Designing a minibinder against a VapC family toxin

The target was a type II toxin-antitoxin system VapC family toxin from the DPANN group.

Target sequence: MNQEKPGTEQIIYYDTYALYAIALGQENYLSFIKGFHIKTSLMNLYELYYSLLRDGKEQLAERFLLRILPNCIEITPNIVKNAAKFRLQYSKLKLSYIDCLGYNIAKSHNIKFLTGDPGFRDLPEVIFVR

Starting binder: MSERDLKTYIDTLADILVAGSAEERYEIIERALEEAEADDDASDEFRERLRRVLELLEDEFRRQ

Backbone model:
């Protein structure tokens, strides 16, 4: 009846910067391939795909998209509204549209936001790695 | 590293990233390293990168 959990892994929202760093094997993000259950969104995967295309790595972009797609959280109308208000409120930080969506998805699900964007460094529930 | 080695390394990382358990992550890297060690065309740099990942995952798996 009750399924034994092999260990409780914290759910973390991975932004485009984090996913890109992992895709390229960057050492400072390598430890984030373990110990956490990844969530993200289709908008972060859109930005990731573009970034990898720009680097000439379309096959890698395709593989990452397909493997991570099941771990996407839906962007709801409430998240859209909250992300827009958040971005306006913090306009001096010059945060990207996609990161504001991701942060507010994470907030709505009570999970931490993993990012390398220093604009988020001092915001609550952020894991900043660069 | 050759383009082939890099593709394999990144594919391995993607599979590990979305795996559902420490055991699954360890099995993925263990198999990838076994295949790389058997491949005469694989570079030493590629094998070393896989060993670094194995070290990271070995601690996770053993402490489960």

Every structure and effect on binding described here was computed, and should be taken as a plausible estimate rather than a measurement.

(1) We began with two binder mutations, Lys7 to Tyr in the first helix and Ala22 to Pro in the second. Lys7 lay against the target's similarly charged Arg63, while Ala22 only grazed its Glu9. The pair was predicted to be beneficial and became the running best. Tyr7 rested on the target's Gln59 and Leu60, and Pro22 remained peripheral. Relief of charge repulsion may have helped, but the two mutations were not tested separately.

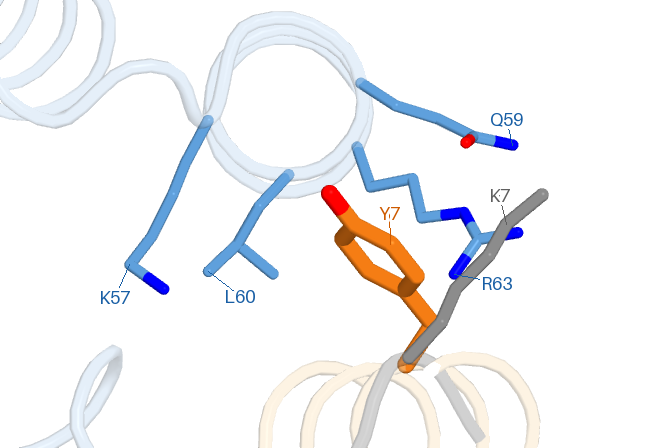
Lys7 to Tyr near the target's Gln59, Leu60 and Arg63, with the old side chain gray, the new one orange and target residues blue. Here and below, any dashes link polar atoms that lie close in one sampled model; only those that persist from model to model count as bonds in the text.

(2) The next candidate combined Leu17 to Phe, in the first helix, with Arg52 to Val, in the third. Leu17 sat against the target's Tyr14 and Ile38, and Arg52 formed a salt bridge with its Glu27. This was a poorer predicted binder and was set aside. The model could not place it reliably, so crowding by the ring and loss of the salt bridge both remained possible causes.

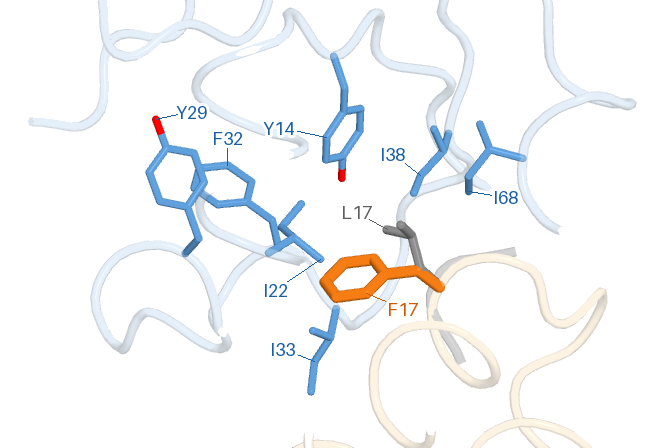
Leu17 to Phe, shown with the target's Tyr14, Ile22, Ile33 and Ile38.

(3) In the third helix, Glu60 was changed to Tyr. The glutamate leaned on the target's Lys34 and hydrogen-bonded to the backbone of Gly35, though it also lay near the negative Glu9. The mutation was computed to be unfavorable and was dropped. No dependable arrangement emerged, but the glutamate's polar contacts may have outweighed the nearby repulsion.

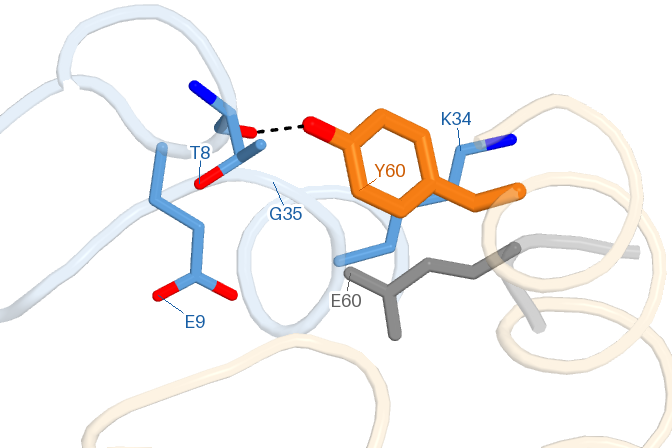
Glu60 to Tyr beside the target's Glu9, Lys34 and Gly35.

(4) Glu60 to Arg reversed the charge facing the target's Glu9, Lys34 and Gly35. This candidate was predicted to bind more weakly than the running best, which stood. Its placement was again uncertain. Arginine might complement Glu9, but it would also bring positive charge up to Lys34.

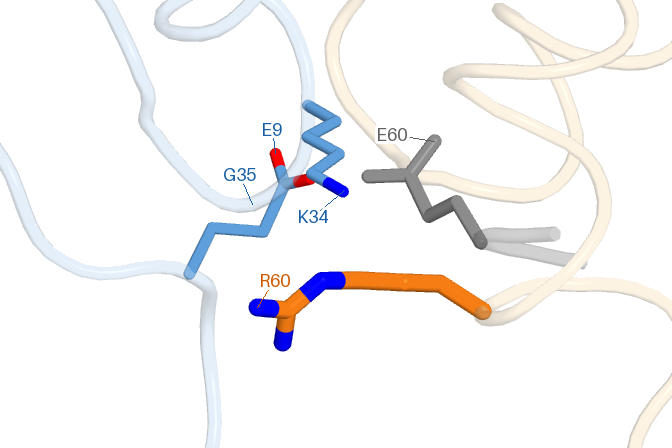
Glu60 to Arg with the target's Glu9, Lys34 and Gly35.

(5) Back in the first helix, Ile10 to Gly removed a side chain that pressed on the target's Ala23, Leu60 and Phe64. The result was a far better predicted binder, and we carried it forward. Gly10 hardly reached those residues, but the binder gained contacts from Tyr9, Leu13 and Val18 to the target's Gly25, Ile22 and Arg67, respectively. Glycine usually costs helix stability, yet here removing bulk probably let the helix settle more closely.

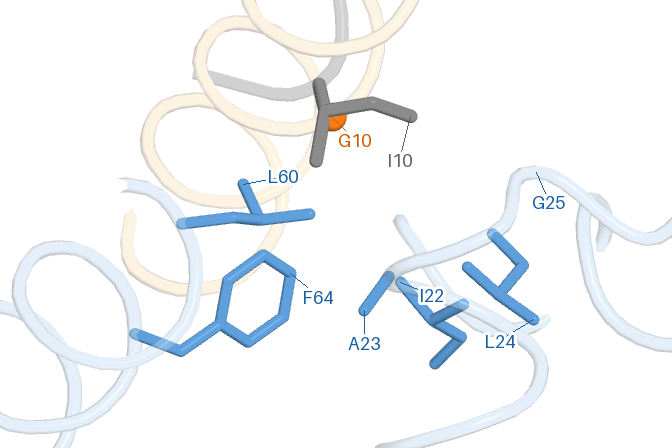
Ile10 to Gly facing the target's Ala23, Leu60 and Phe64.

(6) Leu57 to Ala shortened a third-helix residue that rested on the target's Lys34. It was predicted to be strongly deleterious and was not kept. Alanine made no lasting contact, and the binder's neighboring Leu56 lost touch with the target's Ile33. The hydrocarbon stem of a lysine is a useful packing surface, and leucine's reach to it apparently anchored this helix.

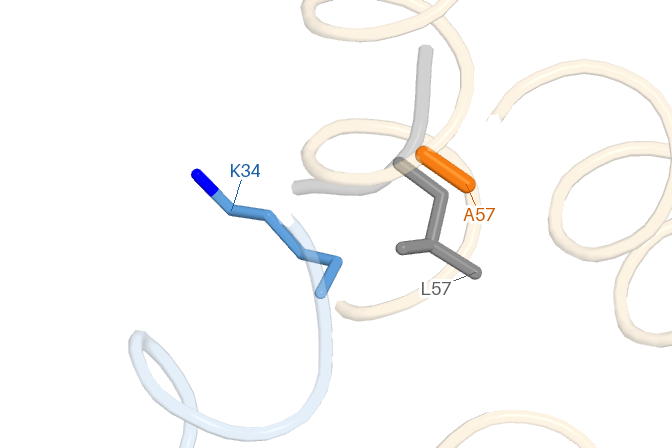
Leu57 to Ala opposite the target's Lys34.

(7) Leu6, early in the first helix, only brushed the target's Lys57, and this candidate changed it to Met. The mutation was predicted to be neutral, leaving the running best in place. Methionine found no steady partner, and the binder's Leu13 lost its contact with the target's Ile22. Position 6 seemed too peripheral for this hydrophobic swap to matter.

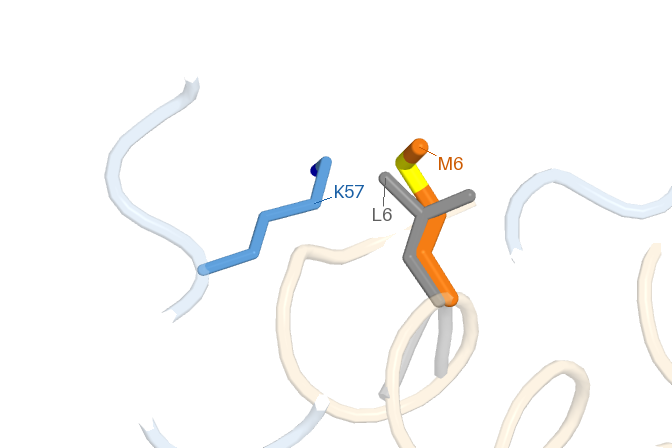
Leu6 to Met near the target's Lys57.

(8) Glu60 to Phe put a nonpolar ring where the glutamate met the target's Lys34 and bonded to the Gly35 backbone. The change was computed to be unfavorable, so Glu60 stayed. The ring lay against both residues, and the binder's Arg25 gained hydrogen bonds to the backbone of the target's Ile33 and Phe36, but the bond to Gly35 was gone. Together with tyrosine and arginine, this suggested that the site preferred a carboxylate.

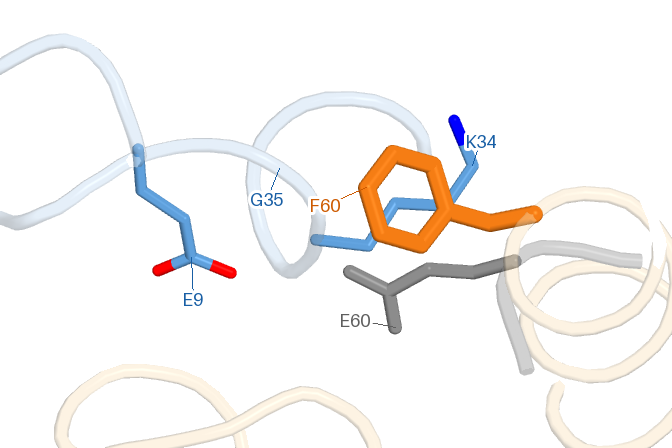
Glu60 to Phe with the target's Glu9, Lys34 and Gly35.

(9) Ala14 to Ile enlarged a first-helix residue that touched the target's Phe64. Predicted binding was essentially unchanged, and the mutation was not adopted. Isoleucine additionally reached the target's Arg67 and Ile68, while the binder's Asp11 and Val18 stopped packing against Arg63 and Ile68, respectively. There appeared to be room here, but gains and losses may have canceled.

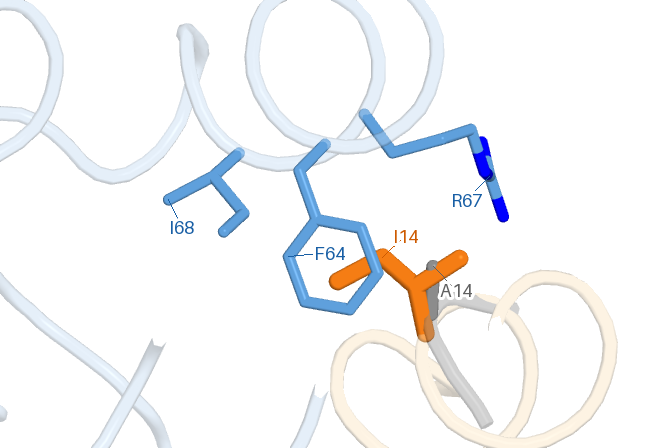
Ala14 to Ile facing the target's Phe64, Arg67 and Ile68.

(10) Tyr9 to Thr replaced a first-helix ring that lay over the target's loop residue Gly25. This candidate was a poorer predicted binder and went no further. Threonine held no stable contact, although the binder's Leu13 picked up the target's Ile33. Glycine leaves its backbone exposed, and a broad ring probably covered it better than a short side chain could.

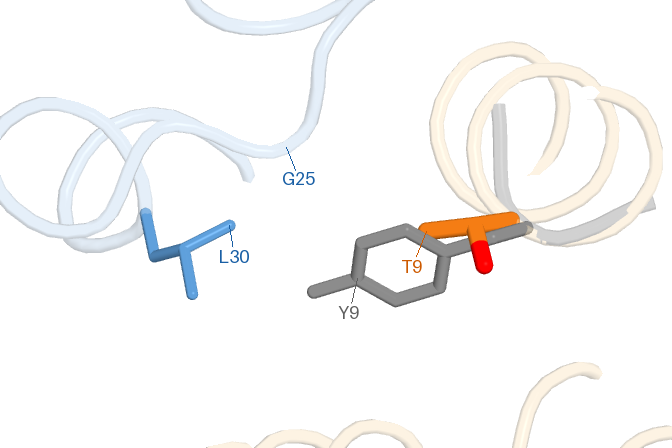
Tyr9 to Thr near the target's Gly25 and Leu30.

(11) In the third helix, Leu56 sat against the target's Leu30, Ile33 and Lys34, and it was mutated to Trp. The candidate was predicted to bind much more weakly and was rejected. Tryptophan kept those partners and added Ser31, while the binder's Ala14 gained the target's Arg67. The contacts did not explain the decline, though the rigid, bulky ring may have fitted awkwardly.

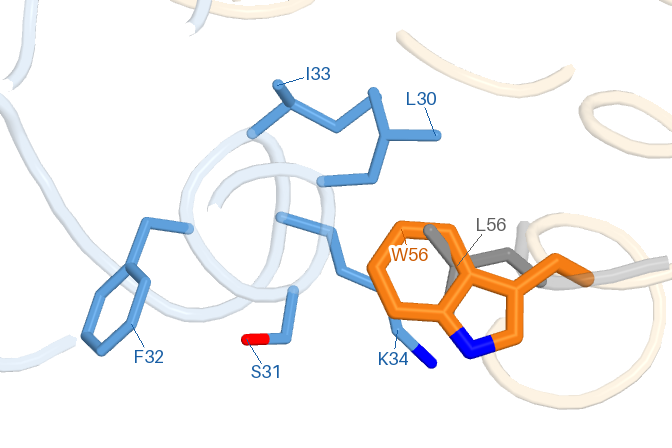
Leu56 to Trp along the target's Leu30, Ser31, Ile33 and Lys34.

(12) Leu17 to Val was then paired with Arg25 to Gln, in the second helix. Leu17 nestled among the target's Tyr14, Ile22 and Ile38, while Arg25 formed a salt bridge with its Glu9 and leaned on Lys34. The combination was computed to be highly unfavorable, and neither was retained. Valine touched Ile22 and Ile33 but missed Tyr14 and Ile38. Glutamine traded the salt bridge for hydrogen bonds to the backbone of the target's Ile33 and Gly35. The binder's Glu60 also lost its bond to Gly35, and Val18 left the target's Arg67. Either mutation, or both, could have been responsible.

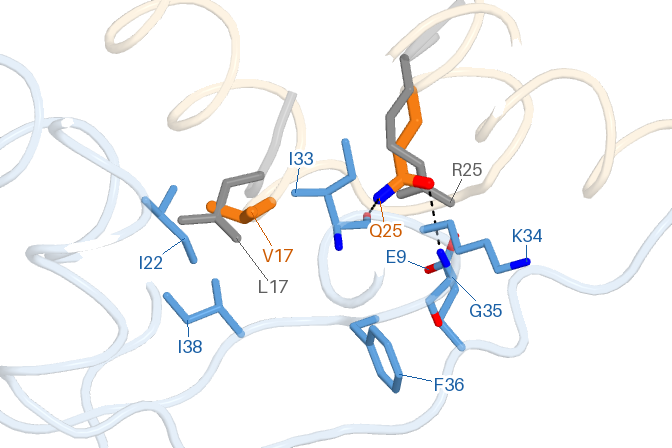
Leu17 to Val and Arg25 to Gln with the target's Glu9, Ile22, Ile33, Gly35 and Ile38.

(13) Tyr7 to Arg revisited a ring that now lay across the target's Gln59, Leu60 and Arg63. The mutation was predicted to be strongly deleterious, and tyrosine stayed. Arginine touched and hydrogen-bonded to Gln59 but no longer met the other two. Like the original lysine, it put positive charge in the vicinity of Arg63, where an uncharged aromatic seemed better suited.

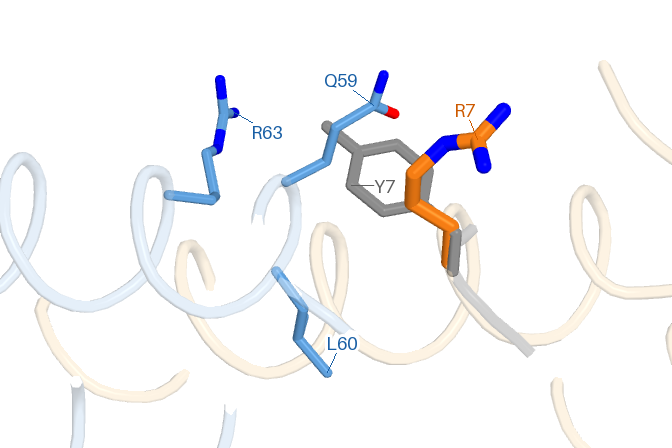
Tyr7 to Arg beside the target's Gln59, Leu60 and Arg63.

(14) Val18 to Ala trimmed a first-helix residue touching the target's Arg67 and Ile68. This was computed to make little difference, so the running best was unchanged. Alanine still met Arg67, the binder's Leu17 took up contact with Ile68, and its Arg25 gained a hydrogen bond to the target's Phe36 backbone. Those adjustments plausibly made up for the smaller side chain.

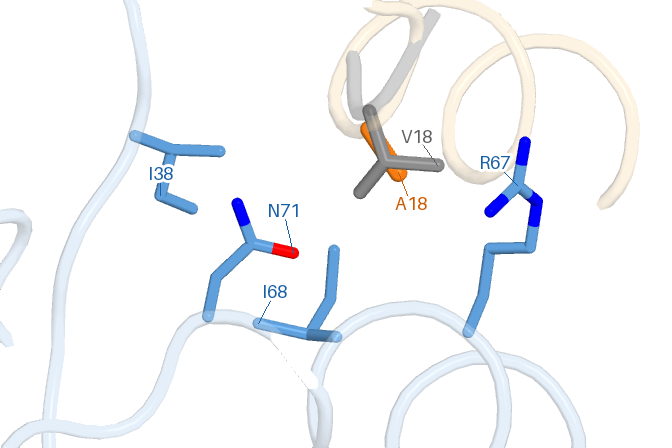
Val18 to Ala near the target's Arg67 and Ile68.

(15) Ala14 to Leu again enlarged the small residue resting on the target's Phe64. The candidate was predicted to bind more tightly and became the running best. Leucine spanned the target's Arg63, Phe64, Arg67 and Ile68, although the binder's Asp11, Leu13 and Val18 gave up packing on Arg63, Ile22 and Arg67, respectively. Leucine branches farther from the backbone than isoleucine and suits helices better, which may explain why it helped where its isomer had not.

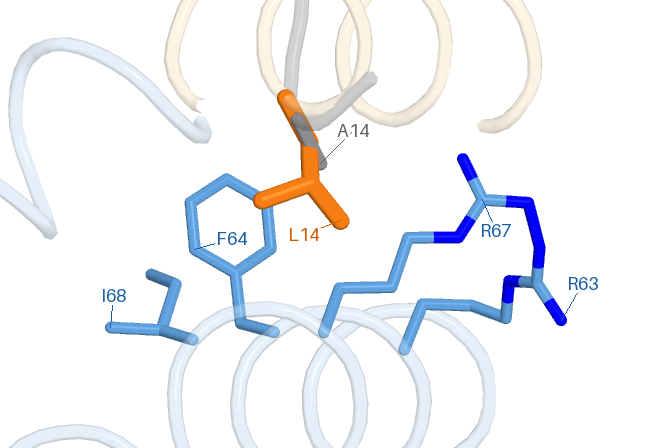
Ala14 to Leu against the target's Arg63, Phe64, Arg67 and Ile68.

(16) Leu56 to Met altered the residue then touching the target's Leu30 and Lys34. Its predicted effect was neutral, and leucine was kept. Methionine preserved both contacts and added Ile33. A flexible chain of similar size could presumably adapt where tryptophan could not.

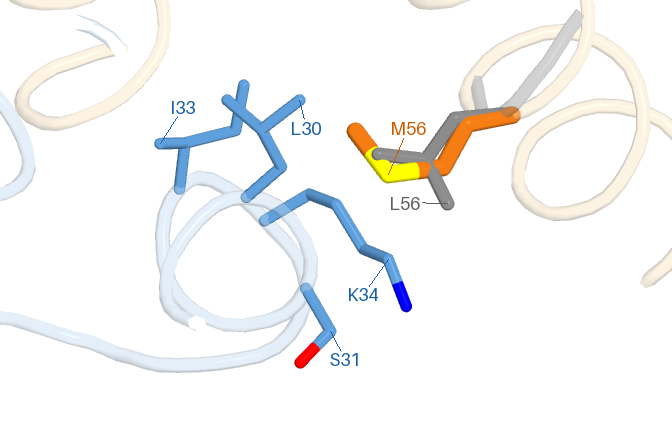
Leu56 to Met with the target's Leu30, Ile33 and Lys34.

The best design overall was candidate 15, carrying Lys7 to Tyr, Ile10 to Gly, Ala14 to Leu and Ala22 to Pro. It was a far better predicted binder than the starting design, with a confidently modeled interface.

Final binder: MSERDLYTYGDTLLDILVAGSPEERYEIIERALEEAEADDDASDEFRERLRRVLELLEDEFRRQ

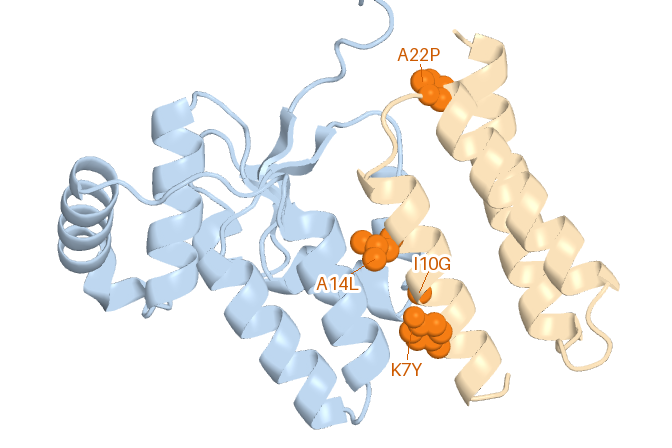
The final complex, with the target pale blue, the binder pale orange and side chains that differ from the start shown as orange spheres.

So what did this target want? Along the binder's first helix, the predictions favored an aromatic at position 7 against the target's Gln59, Leu60 and Arg63, and another at position 9 over its Gly25. They favored glycine at position 10 and leucine at position 14, by the target's Phe64. The binder's Leu13, Ile16 and Leu17 covered the target's hydrophobic Leu30, Ile33, Tyr14, Ile22 and Ile38, though none was tested alone. In the third helix, the predictions favored leucine or methionine at 56, leucine at 57 and glutamate at 60, all gathered around the target's Lys34.

Modeled salt bridges joined the binder's Asp11, Asp15, Arg25 and Arg52 to the target's Arg63, Arg67, Glu9 and Glu27, respectively, but their individual worth was not established. Positions 6 and 18 tolerated the changes tried. The predictions argued against positive charge at 7, bulk at 10, short side chains at 9 and 57, tryptophan at 56, and an aromatic or arginine at 60. Added contacts alone did not ensure a better predicted binder, and the fit of each side chain seemed to matter more.